Binder mutations at a hydrophobic patch on TsaE

A phenylalanine on a target helix marks this site, with small hydrophobic side chains and several acidic residues nearby. The target is the tRNA threonylcarbamoyladenosine biosynthesis protein TsaE from a Marinimicrobia bacterium, and the binder is a 66-residue miniprotein. Structures and effects on binding are all computed, reflecting a model's assessment of the interface rather than any measurement.

Target sequence: MSQVSRIAGQQLPARRNLNGRDAGPGAYINPLSLSKVEQITTSPEETRNLARDFASDLNSGDVLALSGDLGSGKTTFVQGLAVGLDITVNVVSPTFKLVNEFDGRLPLYHLDFYRIESASEVVALGIEHYLFGDGVTVIEWADRYPEVIPDDAIQIHFDVVSETERQITVEKPDLK

Starting binder: MSLMAQFRGPPPKAIRVVYQDRNDRARELHSETFDWNPEGAEKFDAFVEYLRANRHKYRIAILPLN

Co-folded model of the target and the binder:
């Protein structure tokens, strides 16, 4: 089976990532090979557009693990993903329900770990149904319970740079 | 370092490893459950290391049980 390194459906050269010579200085920070892409957005609309374009490369079964502070753009990014998946209903964080499900070009399973108080509560949601399902699973506050996140999840971190600027960092583990 | 030692929060009663062959057209899920004790931890570590060494073939999720 050939090796493929991907960021949300974008195919990146596997060899640019993590052996210390083919990848940038930050690519060595975990035991999996990583490819890492950073972008700055200057408005919520730009964040939604980035996410919409990102969605065109998503496949059934992809898991996106989102991390970052309140107001850093996580939910805005999910709104853009939804547009890219042809989902027409309003997307809001499911902070109280914990999970929202949407029908689009691919199903979108939107989870939010913010209010969850233990990993066993994540298990009680039946998370394996979403992780191994036929859609795209996107998890806000995923870094609260990293133990339940698959090793091949796409990690997306959101940093506030200024009032209008966000740095969005996408890291996709190489499966080899 | 034991992968089991990295869990946050109170220790679970057991750990369930759910895994799937990426090429299985039936999309069948498999699982193995390991008790939270020294023997279980050793078996869990060995099993997860095997699956991760073969991550091109296996997708896994690790689910603590209480």
């Amino acid at each position: 089976m050939s090796q493929v390194s991907r960021i949300a459906g974008q195919q990146l050269p596997a060899r640019r990532n993590l052996n210390g010579r083919d990848a940038g200085p930050g690519a060595y920070i975990n035991p999996l090979s990583l490819s890492k892409v950073e972008q700055i957005t200057t408005s919520p609309e730009e964040t939604r557009n980035l996410a919409r374009d990102f969605a065109s490369d998503l496949n059934s079964g992809d898991v996106l693990a989102l991390s970052g502070d309140l107001g850093s753009g996580k939910t805005t990014f999910v709104q853009g993903l939804a547009v890219g998946l042809d989902i027409t209903v309003n997307v809001v964080s499911p902070t109280f329900k914990l999970v929202n499900e949407f029908d689009g070009r691919l199903p979108l399973y939107h989870l939010d770990f913010y209010r969850i108080e233990s990993a066993s509560e994540v298990v009680a949601l039946g998370i394996e149904h979403y992780l191994f399902g036929d859609g795209v699973t996107v998890i806000e506050w995923a870094d609260r319970y990293p133990e339940v996140i698959p090793d091949d999840a796409i990690q997306i971190h959101f940093d506030v740079v200024s009032e209008t600027e966000r740095q969005i960092t996408v890291e996709k583990p190489d499966l080899k | 370092m034991s992968l089991m030692a990295q869990f946050r929060g109170p220790p679970p009663k057991a750990i369930r490893v759910v895994y799937q062959d990426r090429n299985d057209r039936a999309r069948e899920l498999h699982s193995e459950t390991f008790d939270w004790n020294p023997e279980g931890a050793e078996k869990f570590d060995a099993f997860v290391e095997y699956l991760r060494a073969n991550r091109h073939k296996y997708r896994i999720a690790i689910l603590p049980l209480n």

At the start, binder Val18, Gln20, Leu29, Arg59 and Ala61 surround that phenylalanine, the target's Phe132. Binder Arg16, Arg22, Arg52 and Arg59 pair with the target's acidic side chains. All mutations are in the binder, and each variant is compared with the baseline, the best design up to that point.

Ala61Ser changes a residue in the binder's third strand that rests against target Phe132. The mutation is predicted to help binding and enters the baseline. Serine keeps that contact and adds a hydrogen bond to the backbone of target Val148. The pose shifts, and binder Ile62 forms a backbone-to-backbone hydrogen bond with target Glu147. A hydroxyl probably suits this spot because it reaches the backbone while adding little bulk.

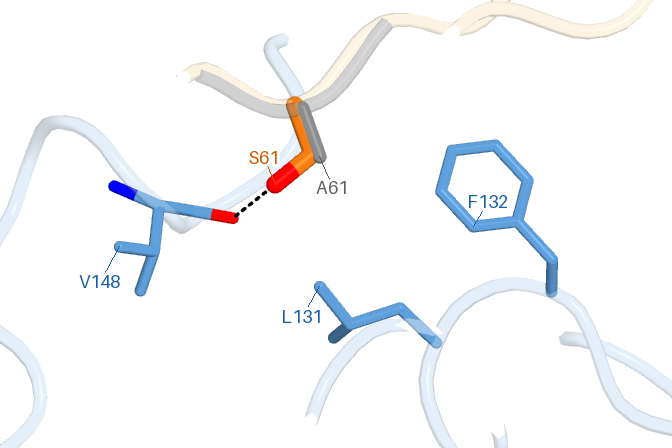
Ala61Ser beside target Leu131, Phe132 and Val148, with the old side chain gray, the new one orange and target residues blue. Dashes in these pictures mark polar contacts in a single prediction; the text counts only contacts that most of the models share.

Arg22Tyr + Leu29Glu + Phe34Tyr replaces an arginine salt-bridged to target Asp152, a leucine touching target Phe132, and a second-strand residue with no lasting target contact. With these mutations, the modelled binder appears to bind far less tightly. It docks differently, with Tyr22 against target Val89 and Glu29 paired with target Lys97. Losing the charge pair and putting an acid beside Phe132 could each disfavor the original site, but their effects are not separable.

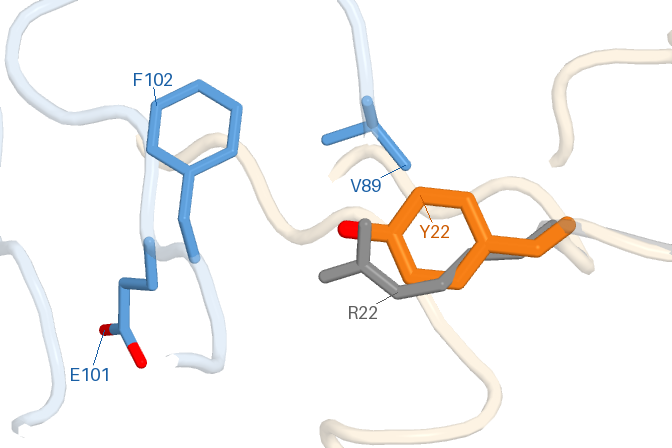
Arg22Tyr, with the old binder overlaid on the new pose and target Val89, Glu101 and Phe102 drawn.

Phe34Trp alone enlarges that second-strand residue, which has no stable partner on the target. Predicted binding goes down sharply. Tryptophan finds no partner either, and the pose shifts, with binder Ile62 losing its packing against target Glu147. The contacts at position 34 do not explain the result. Both variants that alter it fare badly, so the binder's own fold may depend on this phenylalanine.

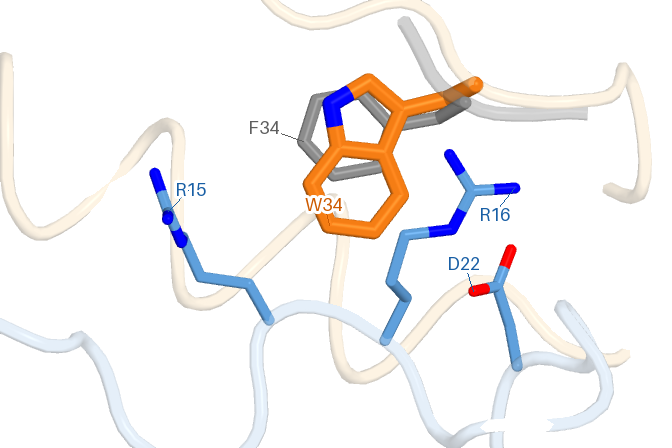
Phe34Trp, with the old binder overlaid on the new pose and target Arg15, Arg16 and Asp22 drawn.

Glu49Arg reverses the charge of a binder helix residue that does not engage the target. It seems not to matter for predicted binding, and the baseline stands. The pose shifts, but arginine also stays unpaired, so the charge probably has little to act on.

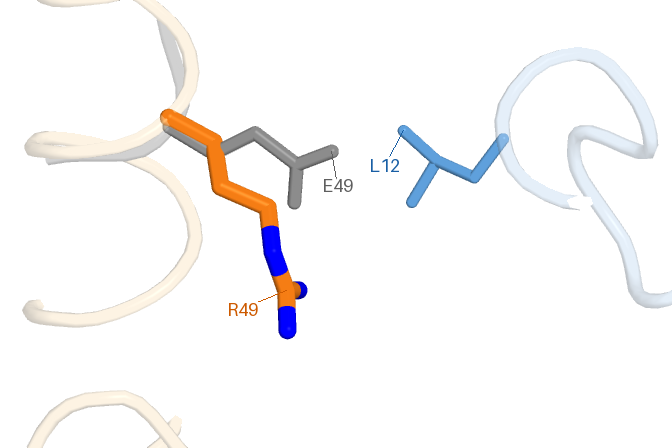
Glu49Arg, shown with target Leu12.

Leu3Lys + Met4Phe + Ile60Lys changes two N-terminal residues without persistent contacts and a third-strand isoleucine that only grazes target Phe132, Pro150 and Asp151. The binder is predicted to bind more tightly, and all three mutations are carried forward. Lys60 forms a salt bridge with target Asp151, while binder Arg55 loses its own, and binder Arg16 pairs with target Glu128. Lys3 and Phe4 show no consistent contact in this shifted pose. The lysine at 60 is a plausible source of the gain, though no variant isolates it.

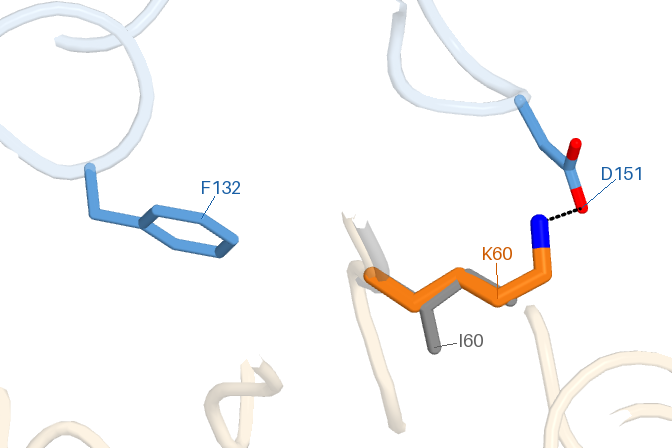
Ile60Lys beside target Phe132 and Asp151.

Arg27Lys + Leu63Glu + Asn66Arg replaces an arginine hydrogen-bonded to the backbone of target Phe132 and Gly133, a leucine nestled against target Val123, Glu128 and Val148, and an asparagine hydrogen-bonded to target Ser120. Computed binding drops steeply. The binder settles in another pose, where Lys27 and Glu63 lack partners and Arg66 pairs with target Glu128. An acid is likely a poor match for the valines and nearby carboxylate, although the lost hydrogen bonds may also matter.

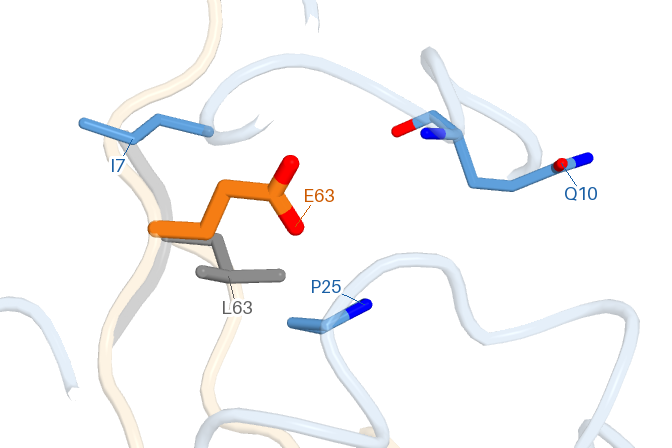
Leu63Glu, with the old binder overlaid on the new pose and target Ile7, Gln10 and Pro25 drawn.

Tyr19Val shrinks a first-strand residue that just brushes target Phe132. The mutation is predicted to hurt binding badly, and the model can no longer place the binder reliably. So faint a contact does not account for this. Strand side chains alternate faces, so the tyrosine may point away from its target-facing neighbors and support the fold.

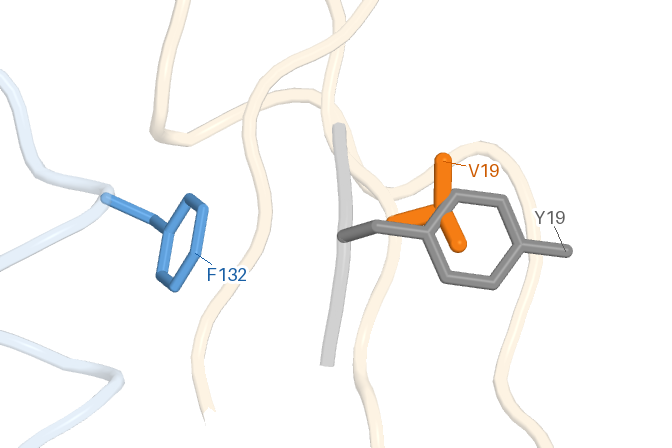
Tyr19Val, with the variant overlaid on the earlier pose and target Phe132 drawn.

Ile62Val trims the residue that lies against target Glu147 and shares a backbone hydrogen bond with it. With valine, the modelled binder appears to bind less tightly. Both interactions survive, but the pose shifts and binder Arg52 loses its salt bridge to target Asp151. The local contacts leave the loss unexplained, though isoleucine's extra carbon may help seat the strand.

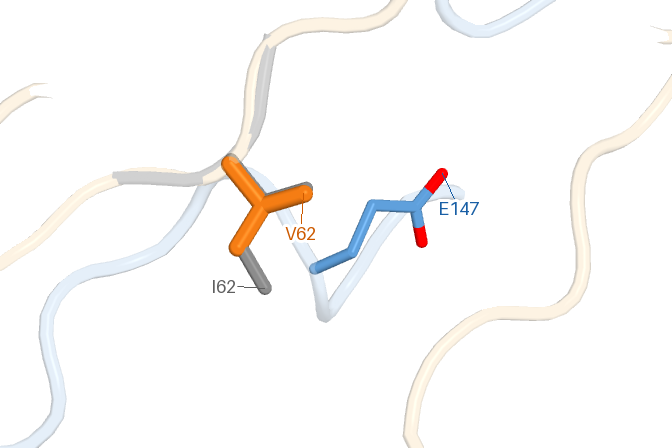
Ile62Val beside target Glu147.

Gln20Gly + Lys60Tyr + Leu63Arg alters a glutamine touching target Phe132, the lysine paired with target Asp151, and the leucine covering target Val123 and Val148. Predicted binding falls a long way, and no dependable pose emerges. Glycine may loosen the strand, tyrosine cannot form the salt bridge, and arginine would bring charge onto the valines. Any of these could contribute.

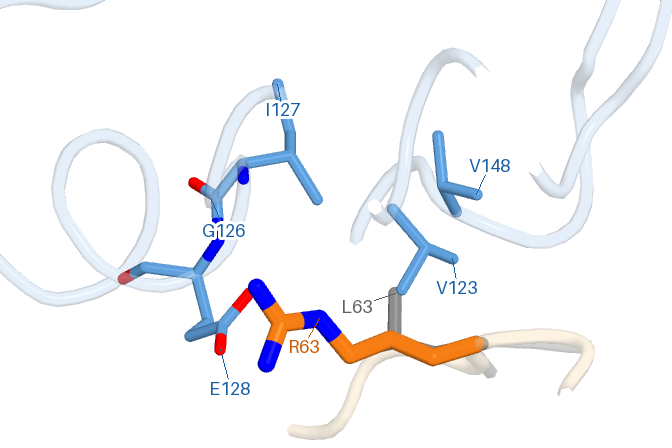
Leu63Arg, with the variant overlaid on the earlier pose and target Val123, Ile127, Glu128 and Val148 drawn.

Arg55Val replaces a loop arginine that touches target Leu175 and hydrogen-bonds to the backbone of target Asp174 and Lys176. The mutation seems to help predicted binding and joins the baseline. Valine sits against target Pro31 and Leu32. Binder Arg52 trades its salt bridge with target Asp151 for hydrogen bonds to Tyr28 and the Ile29 backbone, and binder Arg8 gains contact with target Arg144. A compact nonpolar fit is probably worth more here than a long reach to the target's potentially mobile tail.

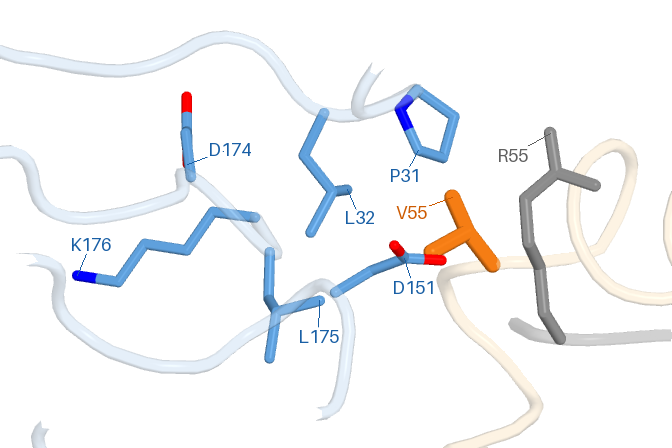
Arg55Val among target Pro31, Leu32, Asp151, Asp174, Leu175 and Lys176.

Lys3Asn + Arg8Gln + Arg22Gln removes positive charge from an unpaired lysine, an arginine that lies along target Arg144 and Tyr145 and bonds to the Arg144 backbone, and the arginine paired with target Asp152. The binder is expected to bind much less tightly. Asn3 and Gln22 make no lasting contact, Gln8 only skims target Arg144, and binder Arg52 returns to target Asp151. Glutamine is shorter and neutral, so the loss may come from either arginine site or both.

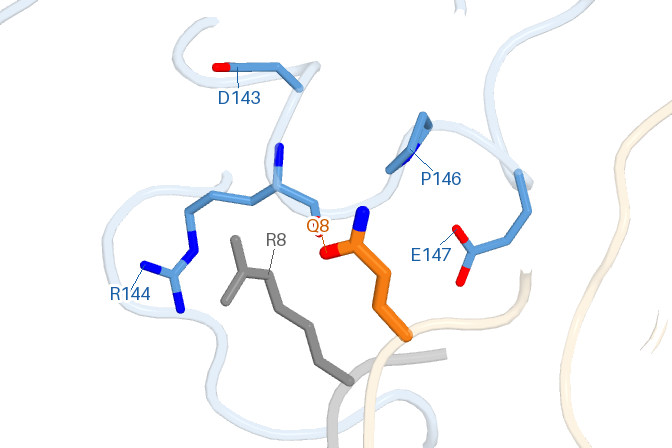
Arg8Gln, with the old binder overlaid on the new pose and target Asp143, Arg144, Pro146 and Glu147 drawn.

Phe7Ile changes a loop residue that contacts target Ala119 and Glu147 and bonds to the latter through its backbone. Computed binding stays about level, and phenylalanine is retained. Isoleucine hardly reaches Glu147, and binder Arg8 loses its hydrogen bond to target Arg144. Binder Pro64 now meets target Glu147, which may compensate.

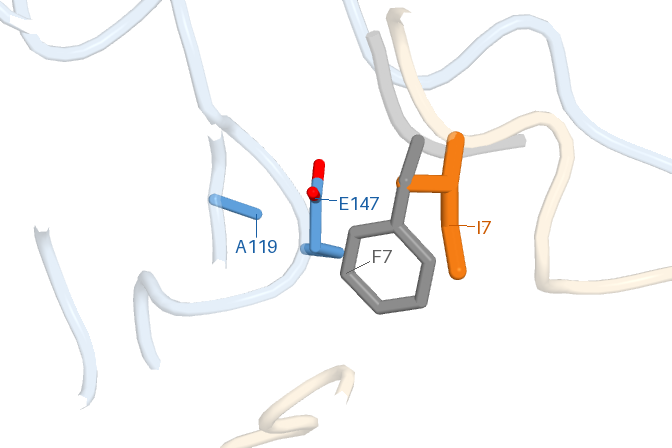
Phe7Ile beside target Ala119 and Glu147.

Lys3Glu reverses the charge at a position with no regular target partner. It seems to make little difference to predicted binding and is not adopted. Glutamate comes only lightly against target Gly26 and Tyr28, suggesting that this position is too peripheral for charge to count.

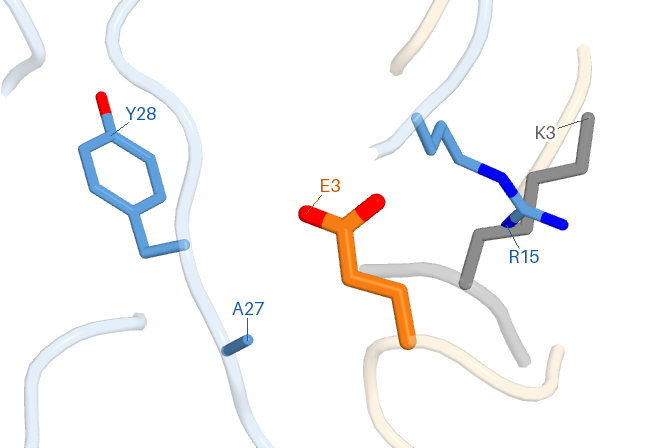
Lys3Glu, with the old binder overlaid on the new pose and target Arg15, Ala27 and Tyr28 drawn.

Arg8Gln + Arg52Phe + Leu63Phe replaces the arginine along target Arg144, the arginine bonded to target Tyr28 and Ile29, and the leucine on target Val123 and Val148. With this set, the modelled binder appears to bind far less tightly. Gln8 disengages, and Phe52 touches target Tyr28 and Pro31 without the hydrogen bonds. Phe63 keeps both valines and also reaches target Ile127 and Glu128, so wider contact there is no guarantee of a better design. The lost polar interactions may be responsible, but the ring could also displace the strand.

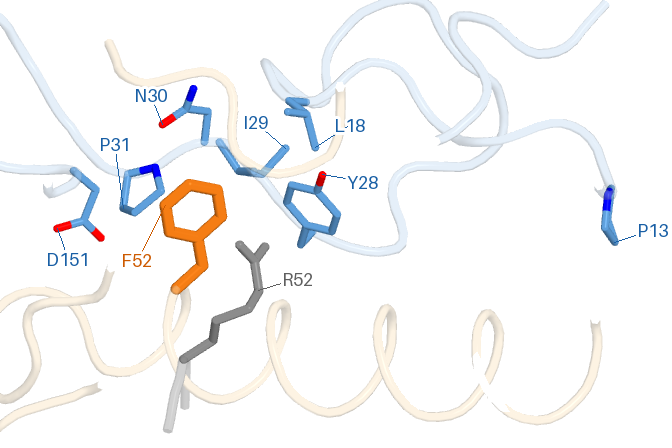
Arg52Phe among target Tyr28, Ile29, Asn30, Pro31 and Asp151.

Phe4Leu removes a ring that, in the current baseline, leans on target Tyr28. Predicted binding stays roughly where it is, and the baseline is unchanged. Leucine has only a glancing contact with target Leu18, which suggests that the aromatic contact contributes little.

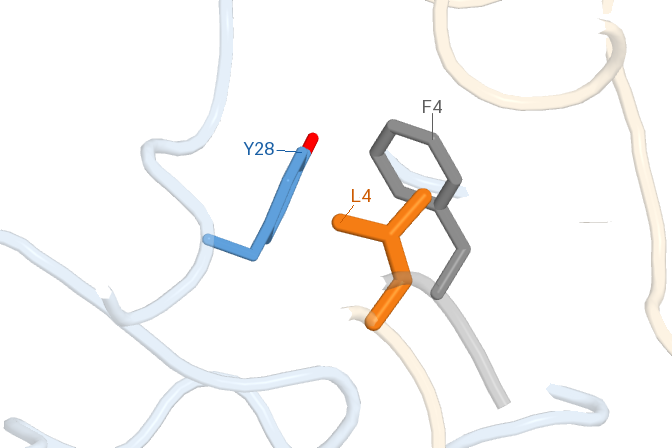
Phe4Leu, shown with target Tyr28.

The best design overall is Leu3Lys + Met4Phe + Arg55Val + Ile60Lys + Ala61Ser. Its interface is modelled with confidence, and its predicted binding is far better than that of the starting binder.

Final binder: MSKFAQFRGPPPKAIRVVYQDRNDRARELHSETFDWNPEGAEKFDAFVEYLRANVHKYRKSILPLN

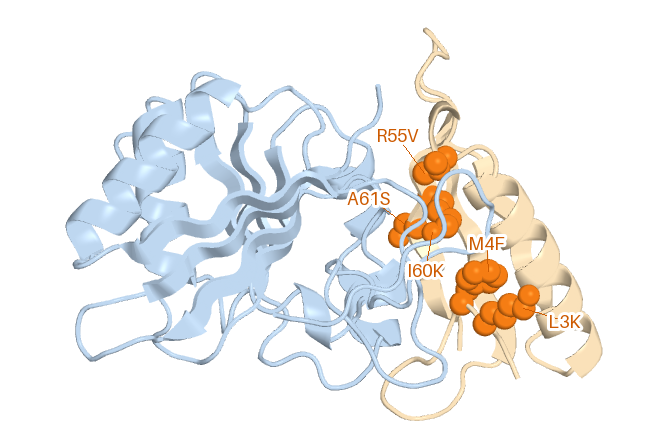
The final complex, with the target pale blue, the binder pale orange and side chains that differ from the start as orange spheres.

The predictions favor a binder that encloses target Phe132 with Val18, Gln20, Leu29, Arg59 and Ser61, and lays its third strand against target Glu147 and Val148. The clearest gains come from a small hydroxyl at binder position 61 and a compact hydrophobic side chain at 55, facing target Pro31 and Leu32. Isoleucine is preferred to valine at 62. Leucine at 63 suits target Val123 and Val148, and every variant with a charge or ring there does poorly, though always alongside other mutations.

Around this center, the favored design matches acids with bases: binder Arg16 with target Glu128, Arg22 and Arg59 with Asp152, and Lys60 with Asp151. Binder Arg8 and Arg52 supply hydrogen bonds to the target backbone and appear worth keeping, with the same caveat about combined mutations. Binder positions 3, 4, 7 and 49 tolerate the single substitutions tried. The predictions argue against stripping the interface arginines, placing charge on the hydrophobic patch, or treating binder Tyr19 and Phe34 as free to change because they make so little contact with the target.